# Design review: a nanobody against mycobacterial lipoprotein LpqH

Target, LpqH (possibly a single domain of it): MVCSTNEGRFSIAVGDMLTGVIVGLEPDASAVHSAGLGTVDGVVLSFTEGAPGNNATATKTGNSYKISGTATGVDNAGQQVSKTFEVDATCP

Starting nanobody: QVQLQESGGGSVQAGGSLKLSCAASGRVSSLLYVGWFRQAPGQDREFVATIYENGRTKYADSVKGRFTISRDNAKNTGYLQMNSLKPEDTAVYYCAAWVVLPSSKWDFEYYWGQGTQVTVSS

The two are predicted to dock like this:
Amino acid sequence: MVCSTNEGRFSIAVGDMLTGVIVGLEPDASAVHSAGLGTVDGVVLSFTEGAPGNNATATKTGNSYKISGTATGVDNAGQQVSKTFEVDATCP
Amino acid sequence: QVQLQESGGGSVQAGGSLKLSCAASGRVSSLLYVGWFRQAPGQDREFVATIYENGRTKYADSVKGRFTISRDNAKNTGYLQMNSLKPEDTAVYYCAAWVVLPSSKWDFEYYWGQGTQVTVSS
């Protein structure tokens, strides 16, 4: 798990790039801006703030974050697919 | 529109070295994470190494001390230096990256390269 800030962007990465999640959010958890779930069953899934069918929320307790939401992608036939996700992380 | 292109693969004798490159092309602002994975025939794809935006690295136990991952942010390119190669390192090596697109600092997209063959003969 890696928590980082770069040029005003706070991000949390959990797991590896095949099975993991990267989340971009406010450090106080007031908003989740984006998330990437990588490739799931041949479809790249992501959450984008404001996109149709996309949502995410976060809570922060101390240095611990609980993030959950729904990400979407498009399959080879052009059909939207969606998946819920949950991330629990503790940042130093 | 964005593509990852691997290069540097090939054949080498055991004990030799190769350096792989993974260049992102197209409309890309930056790389968040770059990772290398490999797949031998009849095996699942396995994690090799990752380098994060802040420069932190992770390695699979099987390659620690022999492989070094690095990145050149100005070129949007990741590298994997592979030293002391063994026949069991023979595989197709894939790069993958989370990139940031120019539309927003929050516009994260995930891409795979097409793979490059590495063959290590005894």

The site is a face of β-strands and their adjoining loops. Target I22 lies among G24, G36 and G38, whose lack of side chains leaves room for large rings. A loop presents hydrophobic M17 and L18, while S4, N6, R9 and S11 form a polar patch. The nanobody lays CDR3 across the strands, CDR2 against the polar patch and framework aromatics against the loop.

All structures and outcomes here are computed, and none has been measured experimentally. Numbering is sequential along each chain and follows no antibody scheme. Mutations are always in the binder, each step building on the current lead, initially the starting nanobody.

## Step 1: V34A/Y110N

CDR1's V34 only grazes target M17. CDR3's Y110 rests against target M17 and G38 and hydrogen-bonds to the M17 backbone. The predicted effect is neutral, so the lead stays. N110 loses the bond and most of the contact, but binder W98 now reaches M17, which may compensate.

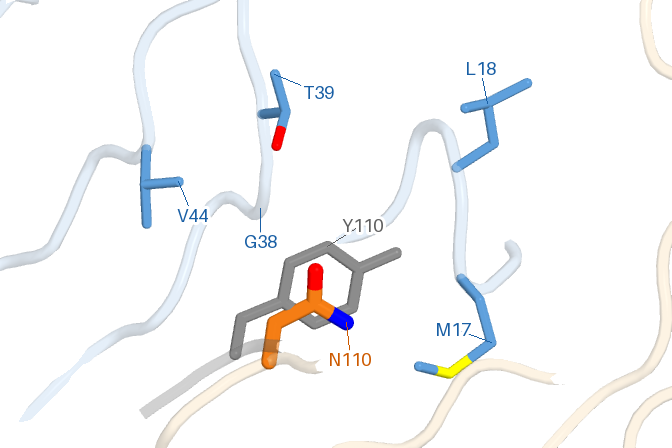
Y110N near target M17 and G38, with the old side chain gray, the new one orange and target residues blue. Dashes in these pictures mark polar contacts in a single prediction; the discussion ignores those that don't recur across predictions.

## Step 2: K58F/W106H

K58 in CDR2 has no consistent partner. W106 in CDR3 covers target R9, G24, L25 and H33, with a backbone hydrogen bond to S34. The pair has a strongly negative predicted effect and is dropped. No reliable binding mode emerges. Histidine may be too small to replace the indole, though K58F could contribute.

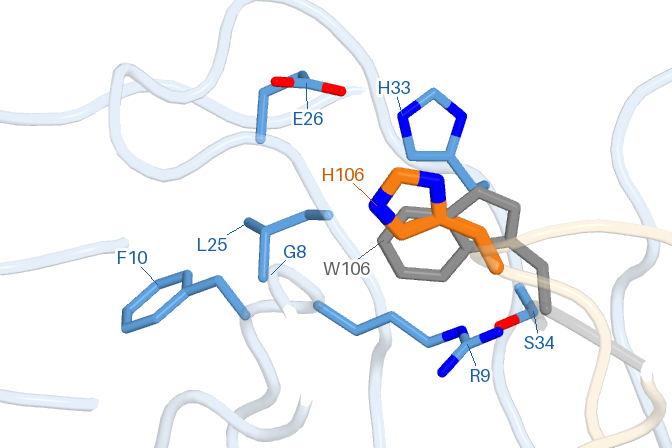
W106H beside target R9, L25, H33 and S34.

## Step 3: G35P/F108G

CDR1's G35 brushes target M17, while CDR3's F108 lies against target R9, I22, G24 and S34. The predicted effect is strongly negative, leaving the lead unchanged. The variant cannot be placed with confidence. Removing the ring probably leaves a gap, and proline could separately distort the nanobody's backbone.

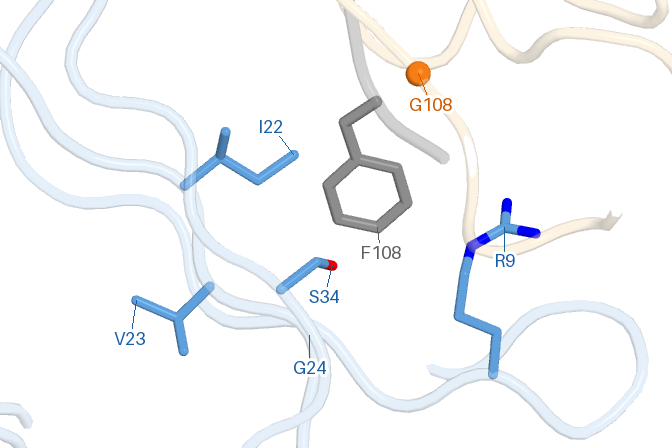
F108G laid onto the earlier pose, near target R9, I22 and G24.

## Step 4: E53D/A96G

E53 in CDR2 hydrogen-bonds to target N6 and forms a salt bridge with target R9. A96 in CDR3 hardly reaches target M17. With a neutral predicted effect, neither mutation is kept. The shorter D53 loses the salt bridge but hydrogen-bonds to target S4 and, through backbone, to N6. Binder W98 also gains M17. These contacts may offset the loss.

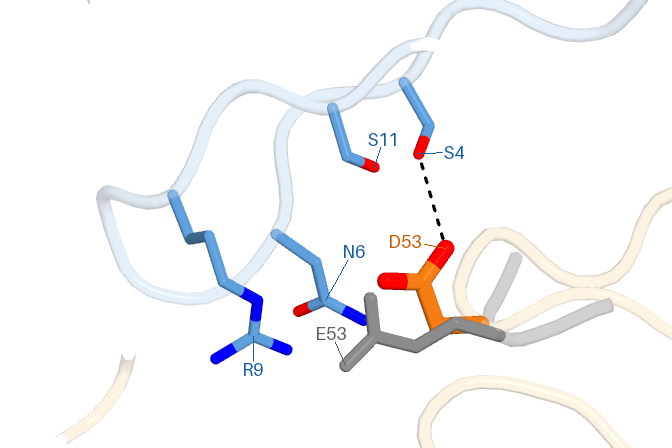
E53D among target S4, N6, R9 and S11.

## Step 5: V100I/Y110S

Within CDR3, V100 skims target R9, and Y110 contacts target M17 and G38. The predicted effect is neutral, and the lead holds. I100 now leans on R9, S110 scarcely meets M17, and binder A96 and W98 close in on that methionine. Gains and losses may cancel, or each may matter little.

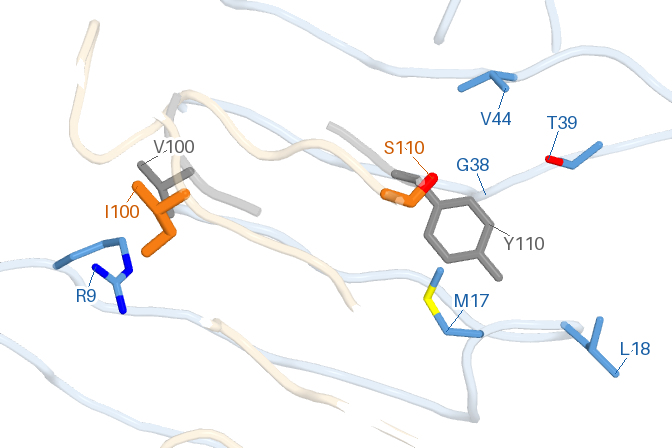
Y110S and V100I with target R9, M17 and G38.

## Step 6: N54M/W106E

CDR2's N54 touches target S4, and W106 spans target R9, G24, L25 and H33. Here the predicted effect is strongly negative, and both mutations are discarded. The modelled complex is uncertain. Glutamate could in principle pair with R9, but probably cannot replace a broad aromatic surface. N54M's share is unknown.

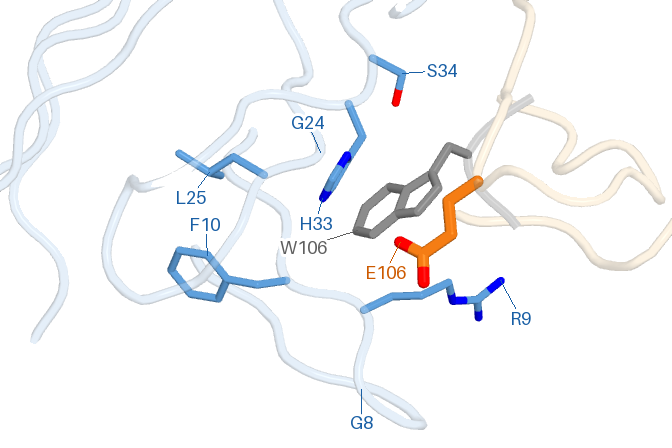
W106E near target R9, G24, H33 and S34.

## Step 7: Y33E/K58R

Y33 in CDR1 sits against target A13, M17 and I22, whereas K58 makes no lasting contact. The predicted effect is positive, and this variant becomes the current lead. E33 retains only M17, and R58 just reaches target G15. Elsewhere, binder R56 gains target V2 and binder F108 loses target I22. These contacts do not explain the improvement, and neither mutation can be credited alone.

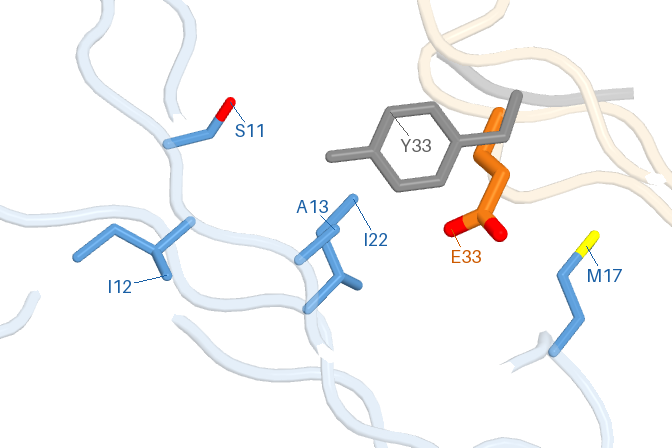
Y33E beside target A13, M17 and I22.

## Step 8: V100I/Y110F

V100 lies at the edge of target R9. In the current lead, Y110 contacts target M17 and G38 without its earlier hydrogen bond. Together the mutations have a positive predicted effect, and both carry forward. I100 meets R9, while F110 nestles against target M17, T39 and V44. Shedding the hydroxyl plausibly suits this largely nonpolar spot. V100I brings no net gain alongside serine in step 5, which hints that the ring matters, although the backgrounds differ.

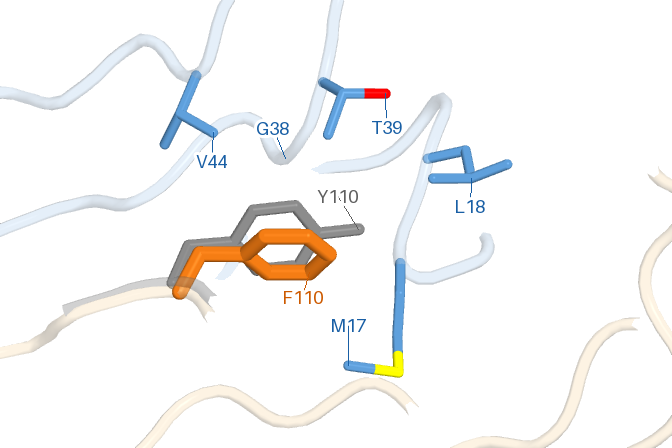
Y110F among target M17, G38, T39 and V44.

## Step 9: T50I/L101G

CDR2's T50 makes only glancing contact with target M17, and CDR3's L101 has no regular partner. The predicted effect is positive, making this the current lead. I50 presses against target D16 and M17, and framework F37 and F47 also reach D16. Binder E33 gains target I22, while binder N54 leaves target S4. The larger, nonpolar isoleucine may fit the target loop better. G101 makes no steady contact but could help by changing CDR3's shape.

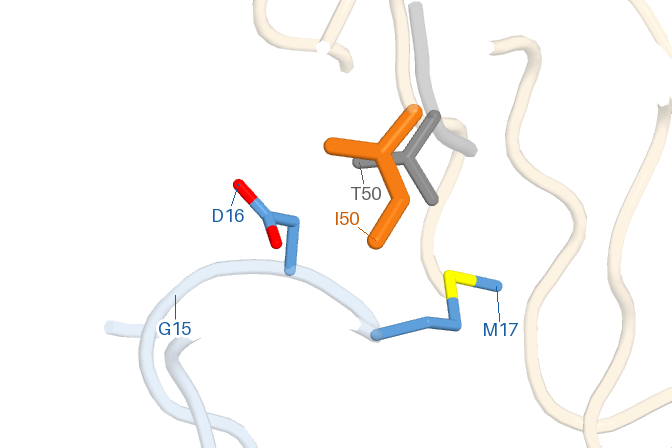
T50I against target G15, D16 and M17.

## Step 10: W98H/W106Q

CDR3's W98 lies over target I22, G36, L37 and G38, and W106 over target R9, G24 and H33. Replacing both has a strongly negative predicted effect, so the lead stands. No dependable pose results. Smaller polar side chains probably cover these glycine-rich strands poorly, though the two losses cannot be separated.

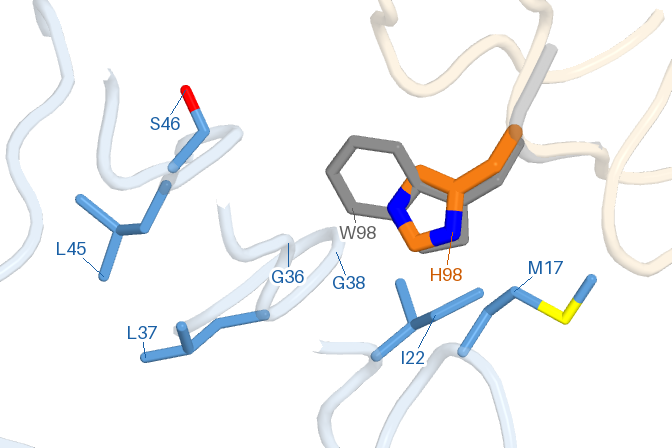
W98H laid onto the earlier pose, by target I22, G36, L37 and G38.

## Step 11: E53H/F110W

E53 now hydrogen-bonds to target N6 and S11 and pairs with R9. F110 touches target M17, G38 and V44. The predicted effect is strongly negative, and the variant is set aside. Its placement is unresolved. Histidine removes the negative charge beside R9, and tryptophan may be too bulky at 110, so either could be responsible.

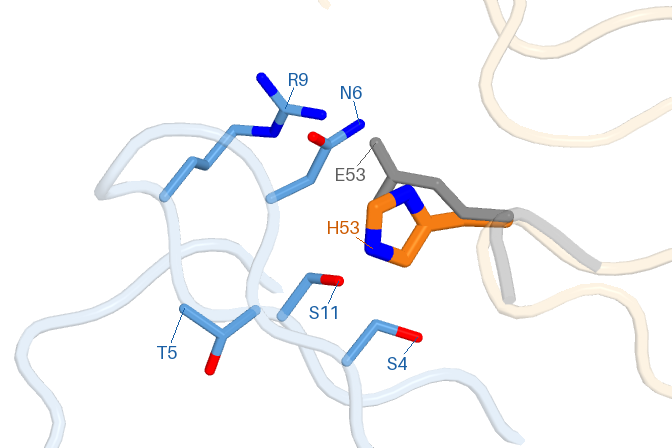
E53H laid onto the earlier pose, near target N6, R9 and S11.

## Step 12: E53K/R58F

Both CDR2 residues form salt bridges in the current lead, E53 with target R9 and R58 with target D16. The predicted effect is strongly negative, and neither mutation stays. No convincing complex is found. Lysine would likely repel R9, while phenylalanine cannot replace the charge pairing with D16.

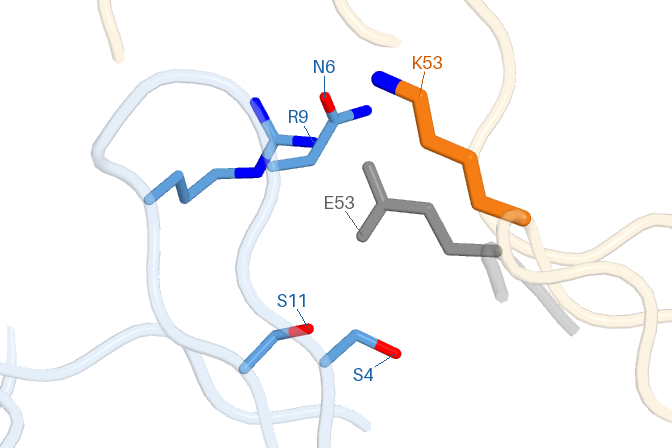
E53K laid onto the earlier pose, among target S4, N6, R9 and S11.

## Step 13: I100V/F110R

I100 rests on target R9, and F110 on target M17, G38 and V44. This pair's predicted effect is strongly negative, so the lead is retained. V100 nearly loses R9. R110 keeps M17 and hydrogen-bonds to its backbone, but gives up G38 and V44. Binder W98 shifts from target L37 and G38 toward M17, and binder I50 loses target D16. The new bond apparently cannot repay the lost packing.

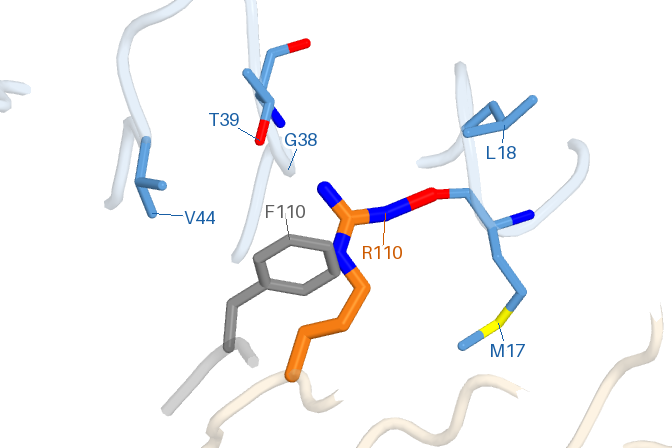
F110R beside target M17, G38 and V44.

## Step 14: E33A/I50T

E33 contacts target I22, and I50 contacts target D16 and M17. The predicted effect is negative, and the lead stays. A33 and T50 both touch M17, but the former I22 and D16 contacts disappear. Binder F37 also loses D16 and M17, and binder E53 its bond to target S11. New contacts with target S4 and T39 seem insufficient compensation. This fits a role for I50 without isolating it.

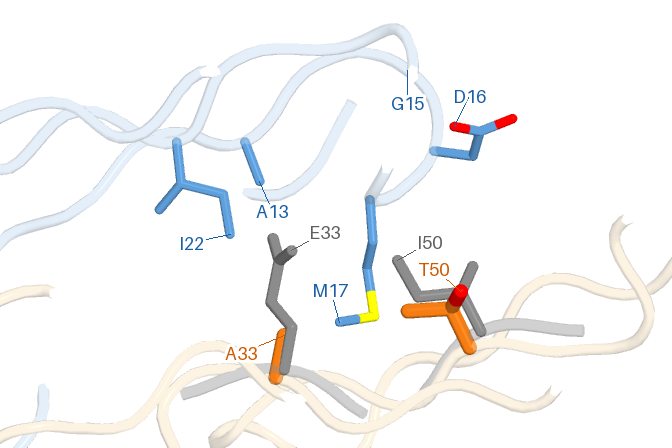
E33A and I50T with target D16, M17 and I22.

## Step 15: F108Y/F110M

F108 is surrounded by target R9, I22, V23, G24, S34 and A35, while F110 meets target M17, G38 and V44. The predicted effect is strongly negative, and the pair is rejected. Y108 hydrogen-bonds to target S11 but keeps only I22 of those neighbors, and M110 loses V44. Binder K105 also loses its bond to the target G8 backbone. The hydroxyl may draw the ring out of its seat, though methionine could share the blame.

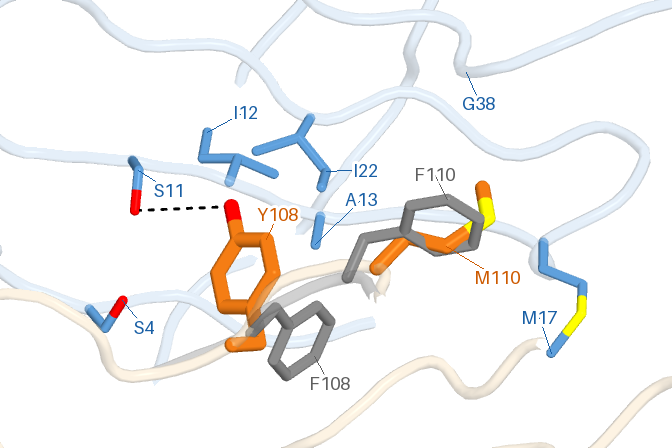
F108Y and F110M near target S11, M17, I22 and G38, with the old binder laid onto the new pose.

## Step 16: E53K/A96L

E53 engages target N6, R9 and S11, while A96 is only just within reach of target M17. A strongly negative predicted effect leaves the lead in place. As in step 12, the pose is unreliable. Charge reversal beside R9 is a likely common cause, although leucine may also crowd the base of CDR3.

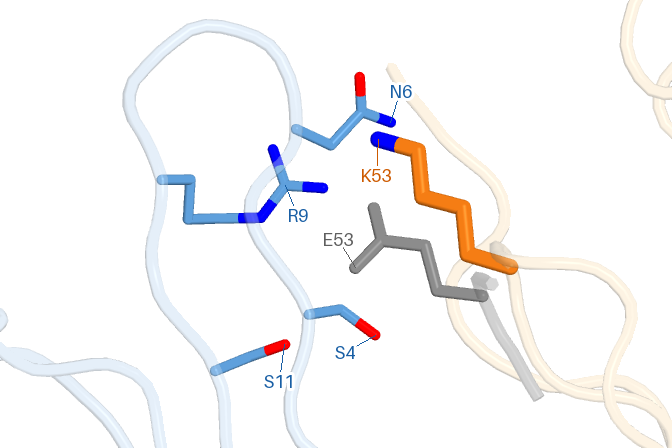
E53K laid onto the earlier pose, beside target N6, R9 and S11.

## Step 17: E53V/F108Y

E53 bonds with target N6, R9 and S11, and F108 covers the strands around target I22 and G24. The predicted effect is strongly negative, and neither mutation is adopted. No trustworthy arrangement emerges. Valine cannot make glutamate's polar interactions, and tyrosine may fit poorly, as step 15 also suggests.

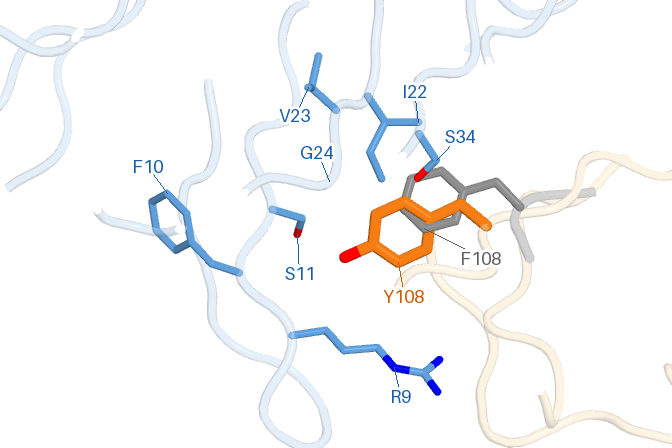
F108Y among target R9, S11, I22, G24 and S34.

## The resulting design

The best design overall, from step 9: QVQLQESGGGSVQAGGSLKLSCAASGRVSSLLEVGWFRQAPGQDREFVAIIYENGRTRYADSVKGRFTISRDNAKNTGYLQMNSLKPEDTAVYYCAAWVIGPSSKWDFEFYWGQGTQVTVSS

It carries Y33E/T50I/K58R/V100I/L101G/Y110F. Relative to the start, the predicted effect is strongly positive, and the interface is modelled with confidence.

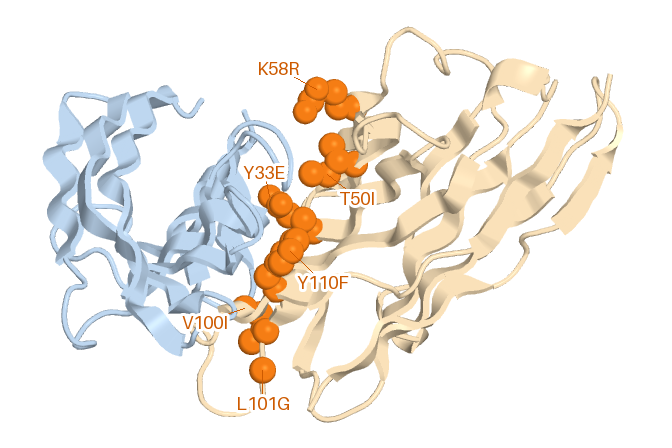
The final complex, with the target pale blue, the binder pale orange and side chains differing from the start as orange spheres.

## What LpqH wants from a binder

The predictions favor aromatic cover over the glycine-rich strands, supplied by binder W98, W106 and F108. At binder position 110 they favor phenylalanine against target M17 and V44, accompanied by I100 against target R9. Small polar residues at 110 are tolerated in the starting background, but later variants carrying arginine, methionine or tryptophan fare much worse.

At the polar patch, the predictions favor an acid at binder position 53. Glutamate reaches target R9, yet aspartate is tolerated without that salt bridge. At the target's D16–L18 loop, the favored design offers hydrophobic I50, F37, F47 and W112, plus R58 to pair with D16. Binder E33 and G101 accompany predicted gains, but their roles remain unclear.

The predictions argue against smaller polar replacements for the CDR3 tryptophans, against removing or hydroxylating the F108 ring, and against histidine, lysine or valine at 53. A new hydrogen bond appears a poor trade for broad packing. Because every step changes two residues, each preference for a single position remains an inference.